User: The target is the heme-degrading monooxygenase HmoA from Paenibacillaceae.

Target sequence: MISEVASLYIIDGLASEFESQFRRASPLLSGSRGYISHELHKCIEERNKYLLMIKWRSVSDHLISFKQSTAYEEWRLMLAPFFDSAVEAEHYISIRLPSTNSDTSKVSEGPI

Starting nanobody, numbered sequentially like the target: EVQLVESGGGLVQAGGSLRLSCVASGIISFNHILAWYRQPPGNERDWVATIGGPITLYADSVKGRFTVSRDNAKNTLYLQMNSLEPEDTATYYCWDVDRKIWGQGTLVTVSS

Predicted starting complex, target first:
């Protein structure tokens, strides 16, 4: 599982229209091969800044497959006009952390 | 560096038509993403229309009244504006989405 993360900087005054267009464009991501989930977060500290997080099943083939698809071209056409700067995406693997009592088979007093 | 120059703005009565042009100093290919924006006096910039490849997109407020097109041989983007209303009064800008370059704008005033 791979997390794709991108900071999006939106042209001043267009945040509301961007969010509307993003909702219309979301099926282009969710219909893609290897897609798991995505989230769009609005930054509290900085206006017109968003964080896009996309989870994909496989490392390279699905990421490459999406970016070569007609769905990606339509996604770009719908959303790129709202970006004030170039979008740089980064890709992450999750590091497993001790966060829950998943190792406790009898008693679960921890969170999750 | 590529520059964009808008023209065709002016004063028109409500119900009238105008055609805006945006001439680029560089080559515009078929898949190049270009957009029209407008800024009403004292307000923030609004998205109007986008063109890229065979696809055109319009803001809901202009659908059916405005048509975006281009002539790649002349490196020119067009906006045909019909059934103009006073709320269409704004400075109109072209935006090169891929190069992140704004034109200087052309003023459209629609009188009631």
């Amino acid at each position: 599982m791979i997390s794709e993360v991108a900071s999006l900087y939106i042209i001043d005054g267009l945040a509301s229209e961007f969010e509307s267009q993003f909702r219309r464009a979301s099926p282009l991501l969710s219909g893609s091969r290897g897609y798991i989930s995505h989230e769009l977060h609005k930054c509290i500290e900085e206006r017109n800044k968003y964080l896009l997080m996309i989870k994909w099943r496989s490392v390279s083939d699905h990421l490459i497959s999406f970016k070569q698809s007609t769905a990606y071209e339509e996604w770009r056409l719908m959303l790129a006009p709202f970006f004030d700067s170039a979008v740089e995406a980064e890709h992450y693997i999750s590091i497993r952390l001790p966060s829950t009592n998943s190792d406790t088979s009898k008693v679960s007093e921890g969170p999750i | 560096e590529v520059q964009l120059v808008e023209s065709g703005g002016g004063l028109v009565q409500a119900g009238g038509s105008l055609r805006l042009s945006c001439v680029a100093s560089g080559i515009i290919s078929f898949n190049h993403i270009l957009a029209w924006y407008r800024q009403p006096p004292g307000n923030e910039r609004d998205w109007v229309a986008t063109i890229g490849g065979p696809i055109t997109l319009y803001a809901d407020s202009v659908k059916g009244r405005f048509t975006v097109s281009r002539d790649n041989a002349k490196n020119t983007l067009y906006l045909q504006m019909n059934s103009l209303e006073p709320e269409d009064t704004a400075t109109y800008y072209c935006w090169d989405v891929d190069r992140k370059i704004w034109g200087q704008g052309t003023l459209v005033t629609v009188s009631s």

Advisor: All structures and effects on binding here are computed, not measured.

User: In the first trial, does I51→K + K100→R bind better or worse than the starting design?

Advisor: Neither; predicted binding is about the same. Position 51 in CDR2 only grazes target L77 either way. In CDR3, arginine loses K100's hydrogen bond to the target's F83 backbone but lies against S85 and A86, perhaps an even trade. The start remains the incumbent.

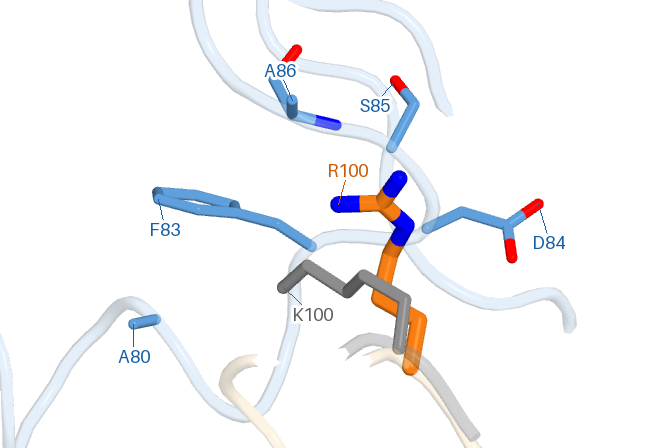
K100→R near target F83, S85 and A86, with old side chains gray, new ones orange and target residues blue. Only one of the repeated predictions is pictured each time, with dashes for its possible hydrogen bonds; the text counts only contacts that most of the models share.

User: Does A35→F + L57→T + K100→H improve the fit?

Advisor: No, predicted binding is far worse, with no reliable pose. Originally A35 brushes target P81, L57 rests on L77 and M78, and K100 bonds to the F83 backbone. Crowding at 35 or shortening the other two could be responsible.

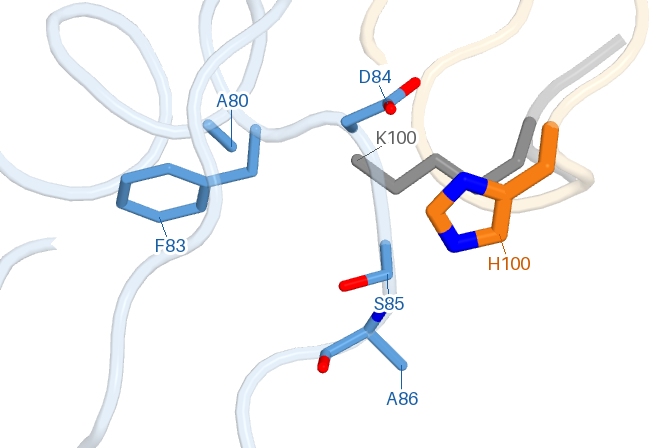
K100→H near target F83 and S85, overlaid on the earlier pose.

User: What is the effect of V97→G?

Advisor: Negative, by prediction. V97 in CDR3 covers target A80 and P81. The variant has no trustworthy pose, but glycine presumably removes that nonpolar cover and loosens the loop.

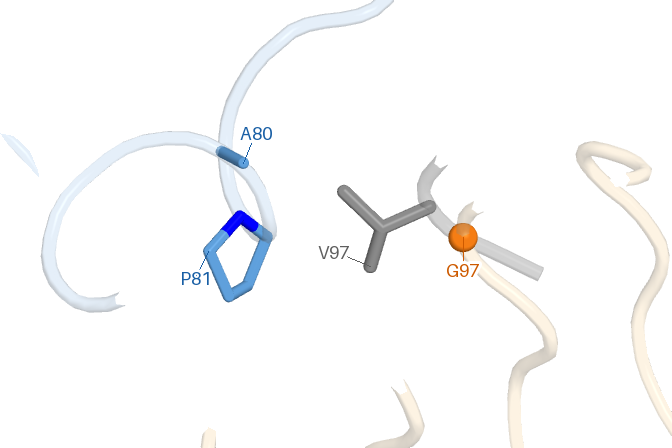
V97→G beside target A80 and P81.

User: Could H32→E + I33→E + I55→R boost affinity?

Advisor: No, it is expected to stay level. In CDR1, position 32 has no steady contact either way, while 33 shifts from target R76 and L77 to L77 and P81. In CDR2, R55 keeps isoleucine's contact with target L77 and adds salt bridges to E73 and E74. Binder W95 loses its hydrogen bond to the target's P81 backbone, so gains and losses may cancel.

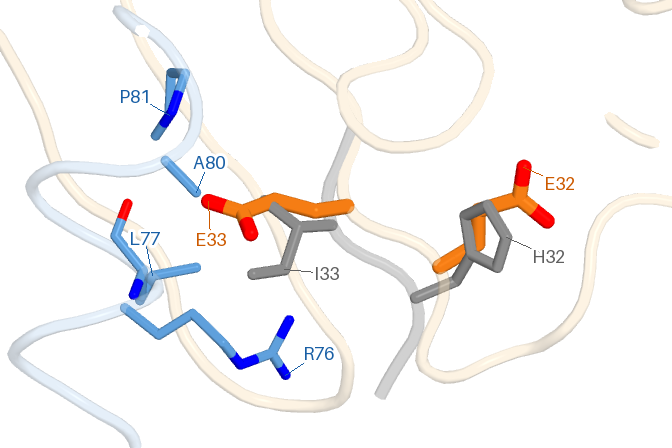
I33→E + H32→E near target R76, L77 and P81.

User: With I55→R alone, would the binder hold on more firmly?

Advisor: Yes, far more firmly in the prediction, and it becomes the incumbent. This model shows only contact with target L77, as before, but later models of the same design add a salt bridge to E74. Arginine plausibly suits the spot because its stem covers the leucine while its tip reaches acid. The previous trial's glutamates apparently offset this benefit.

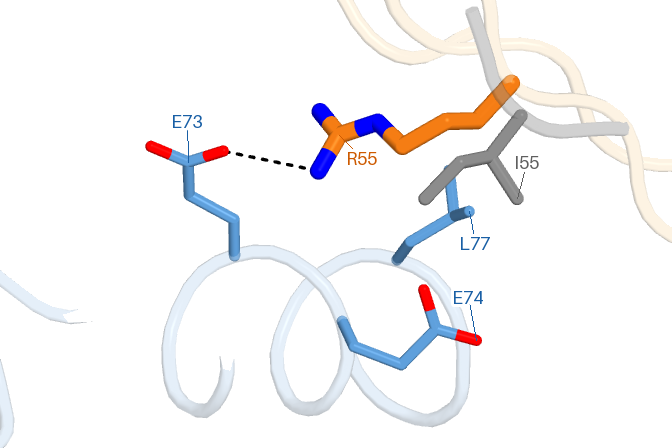
I55→R near target E73, E74 and L77.

User: Is N31→E better or worse than the incumbent?

Advisor: About the same, as modelled. N31 in CDR1 just brushes target R76. Glutamate could in principle pair with that arginine, but it makes no lasting contact and is not kept.

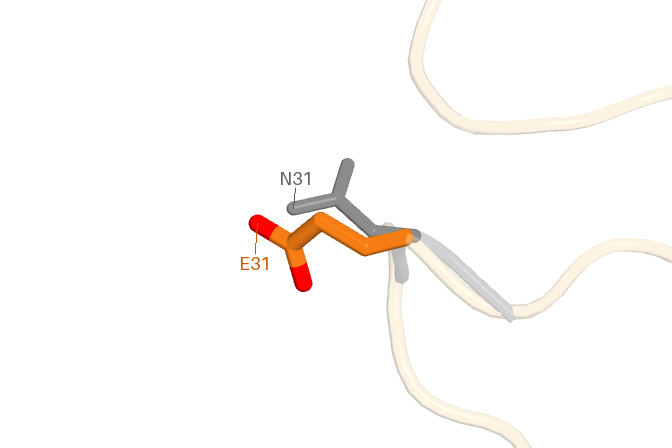
N31→E, with no target residue close enough to draw.

User: Does S29→G + H32→Q + P54→S improve the interface?

Advisor: Yes, predicted binding improves, and all three carry forward. None of these CDR1 and CDR2 positions steadily touches the target before or after, so contacts do not explain the gain.

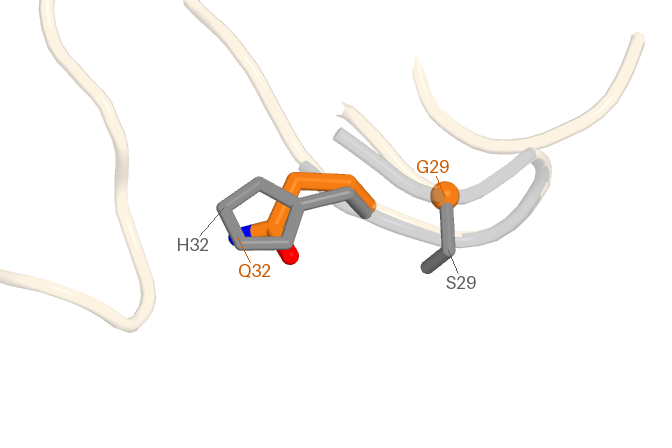
S29→G + H32→Q, with no target residue close enough to draw.

User: What does T50→V + R55→K + L57→R do to binding?

Advisor: The computed effect is strongly negative. In CDR2, V50 retains threonine's contacts with target L77 and P81, but K55 loses the E74 salt bridge. R57 takes up that bridge, hydrogen-bonds to target Q21 and still touches L77 and M78, while binder W47 leaves Q21. Burying charge beside nonpolar residues may cost more than the new bonds return, though no change is isolated.

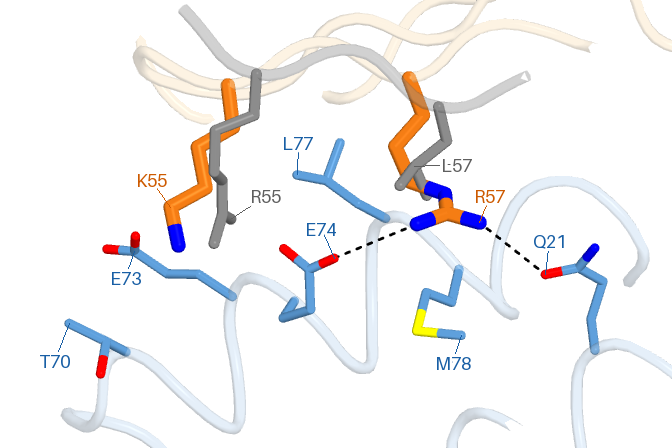
L57→R + R55→K near target Q21, E74, L77 and M78.

User: Could A35→G + W95→F raise affinity?

Advisor: Yes, it is predicted to, making this the incumbent. Glycine gives up alanine's faint touch on target P81, and F95 in CDR3 sits against target I11 as tryptophan did. Smaller residues may let the surfaces settle together, but the contacts show no clear cause.

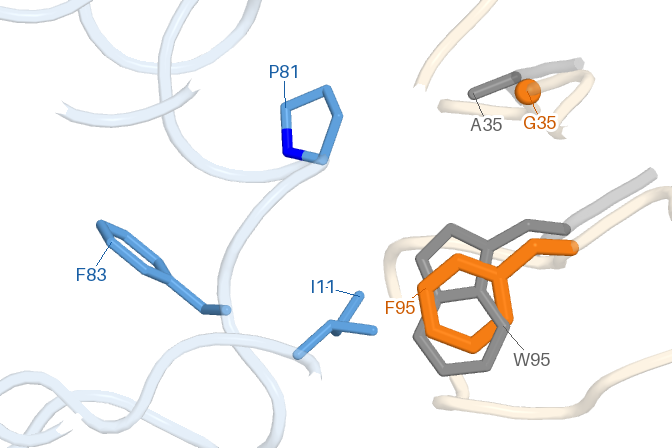
W95→F + A35→G near target I11, P81 and F83.

User: Would T50→K + I51→T + D98→H give a firmer hold?

Advisor: No, a far weaker one is predicted, and the pose is uncertain. In the incumbent, T50 lies on target L77 and P81, I51 skims L77, and D98 pairs with R76. Putting lysine on a nonpolar patch and removing the acid are both plausible liabilities.

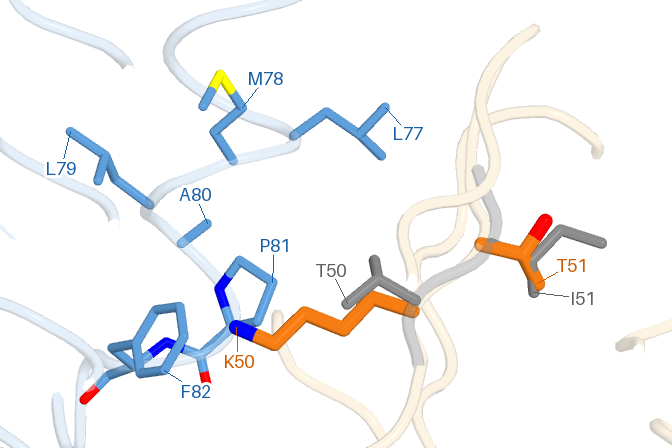
T50→K + I51→T near target L77 and P81, overlaid on the earlier pose.

User: How does T50→H + R55→L compare with the incumbent?

Advisor: Far worse, by prediction. H50 keeps the contacts with target L77 and P81 and adds a hydrogen bond to the L77 backbone. L55 still touches L77 but cannot pair with E74. That loss fits the earlier advantage of arginine over isoleucine, although histidine's bulk may also matter.

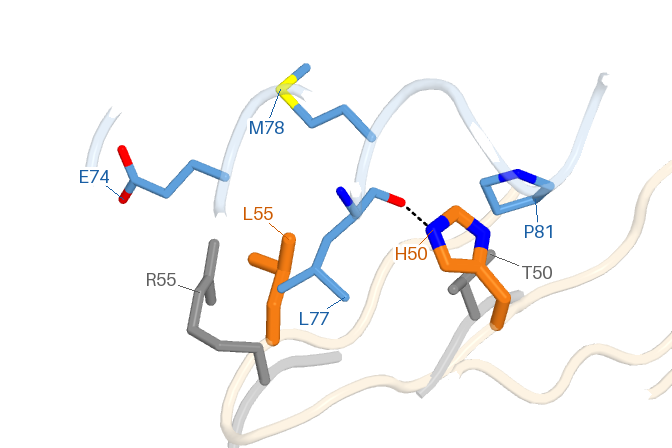
T50→H + R55→L near target E74, L77 and P81.

User: Does Q32→N + R55→I + V97→Q make a better match?

Advisor: No, modelled binding falls sharply. Position 32 remains out of steady contact, and I55 keeps target L77 but forfeits the E74 bridge. Q97 trades contact with target P81 for hydrogen bonds to the A80 and F83 backbones. The framework contacts also shift, bringing binder D46 near the like-charged target E17. Undoing I55→R probably explains part of the drop.

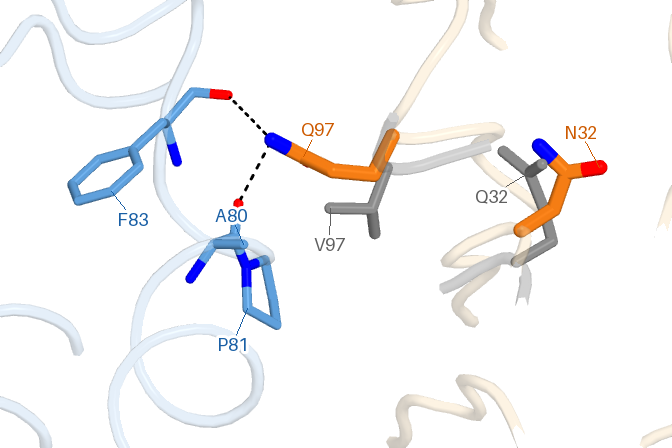
V97→Q + Q32→N near target A80, P81 and F83.

User: And the effect of G52→I + D98→Y?

Advisor: Strongly negative in the prediction. I52 in CDR2 presses on target L77, which glycine hardly reached, while Y98 loses the R76 salt bridge and finds no steady partner. Binder I33 comes off target R76 and L77, and binder Y37 and W47 gain contacts with target I11 and L14. The added bulk may be tilting the nanobody.

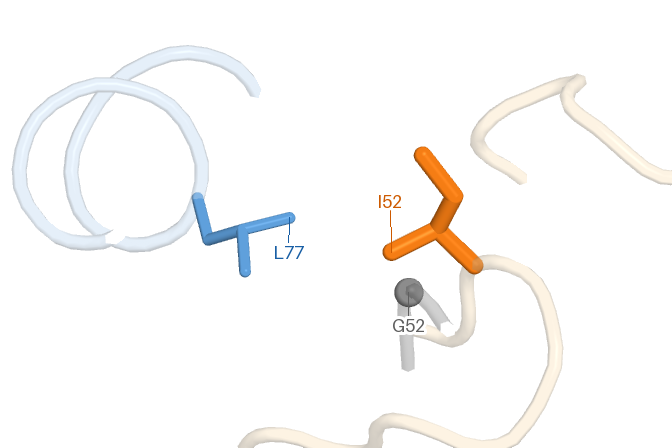
G52→I beside target L77.

User: Could I33→R strengthen binding?

Advisor: No, it is expected to weaken it. Arginine touches target R76 and L77 as isoleucine did, but sets a positive charge beside R76. Binder D98 loses its salt bridge to that residue and binder W47 leaves target Q21, suggesting that repulsion unsettles the interface.

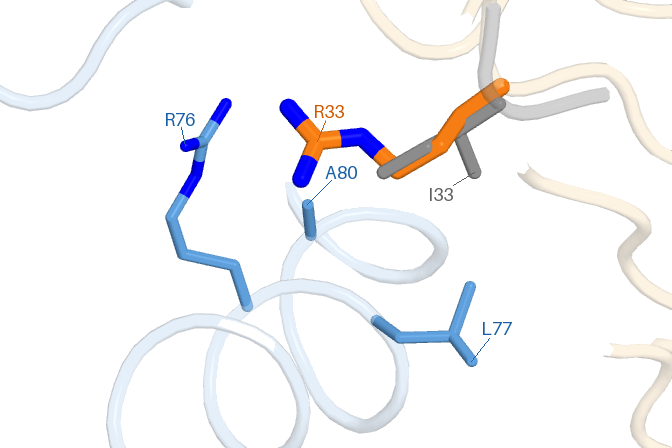
I33→R near target R76, L77 and A80.

User: With I33→V + L57→F, would the grip be firmer?

Advisor: No, it is computed to be about as firm, so the incumbent stands. V33 keeps target L77 but no longer reaches R76, while F57 adds E74 to leucine's contacts with L77 and M78. Both remain nonpolar, which may be why the pair is tolerated.

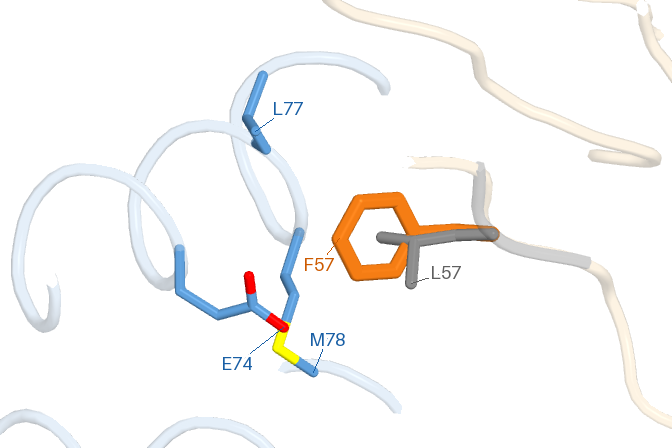
L57→F against target E74, L77 and M78.

User: Does F95→I bind better or worse?

Advisor: Worse, according to the prediction. Isoleucine loses the contact with target I11 that both phenylalanine and tryptophan make, so an aromatic ring's reach seems to matter.

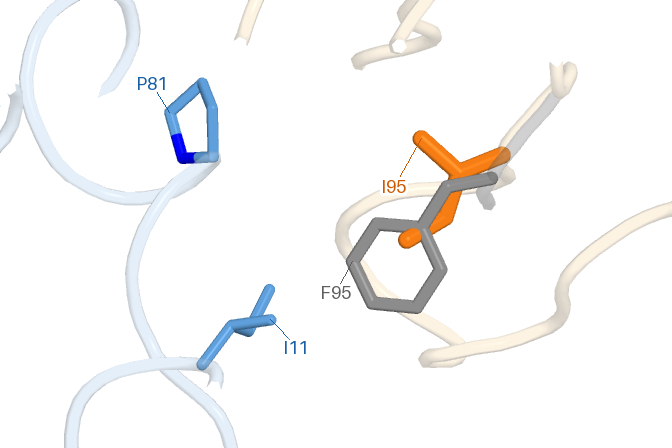
F95→I near target I11 and P81.

User: Which design is best overall, and what does this target want?

Advisor: The best carries S29→G + H32→Q + A35→G + P54→S + I55→R + W95→F. It has a confidently modelled interface and is predicted to bind far better than the start.

Final sequence: EVQLVESGGGLVQAGGSLRLSCVASGIIGFNQILGWYRQPPGNERDWVATIGGSRTLYADSVKGRFTVSRDNAKNTLYLQMNSLEPEDTATYYCFDVDRKIWGQGTLVTVSS

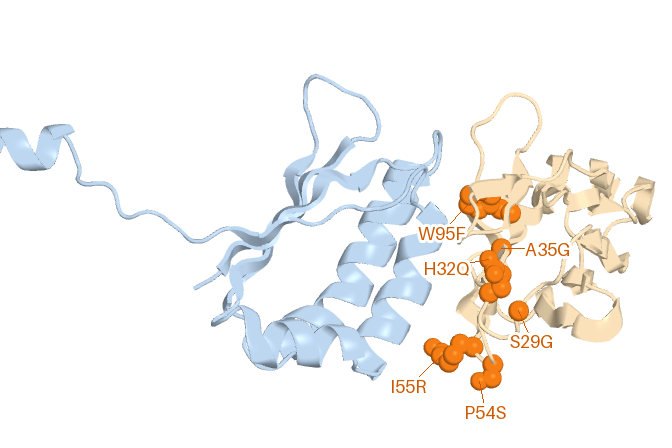
The final complex, with the target pale blue, the binder pale orange and changed side chains as orange spheres.

The predictions favor covering the target's nonpolar L77, M78, A80 and P81 with modest, uncharged side chains: binder I33, T50, L57 and V97. At the edge of that patch they favor opposite charges, with binder R55 facing target E74 and binder D98 facing R76. Arginine at 55 is the clearest single gain, and an aromatic residue at 95 is preferred against target I11.

The framework supplies contacts that no trial changes directly: Y37 on target L14 and the P81 backbone, W47 on E17, Q21 and F82, D60 with R24, and W102 on I11.

The predictions disfavor a positive charge at 33, glycine at 97 and isoleucine at 95. On the weaker evidence of combined changes, they also argue against bulk at 35, 50 or 52, a positive charge at 57, and giving up R55 or D98, even when the variant gains hydrogen bonds.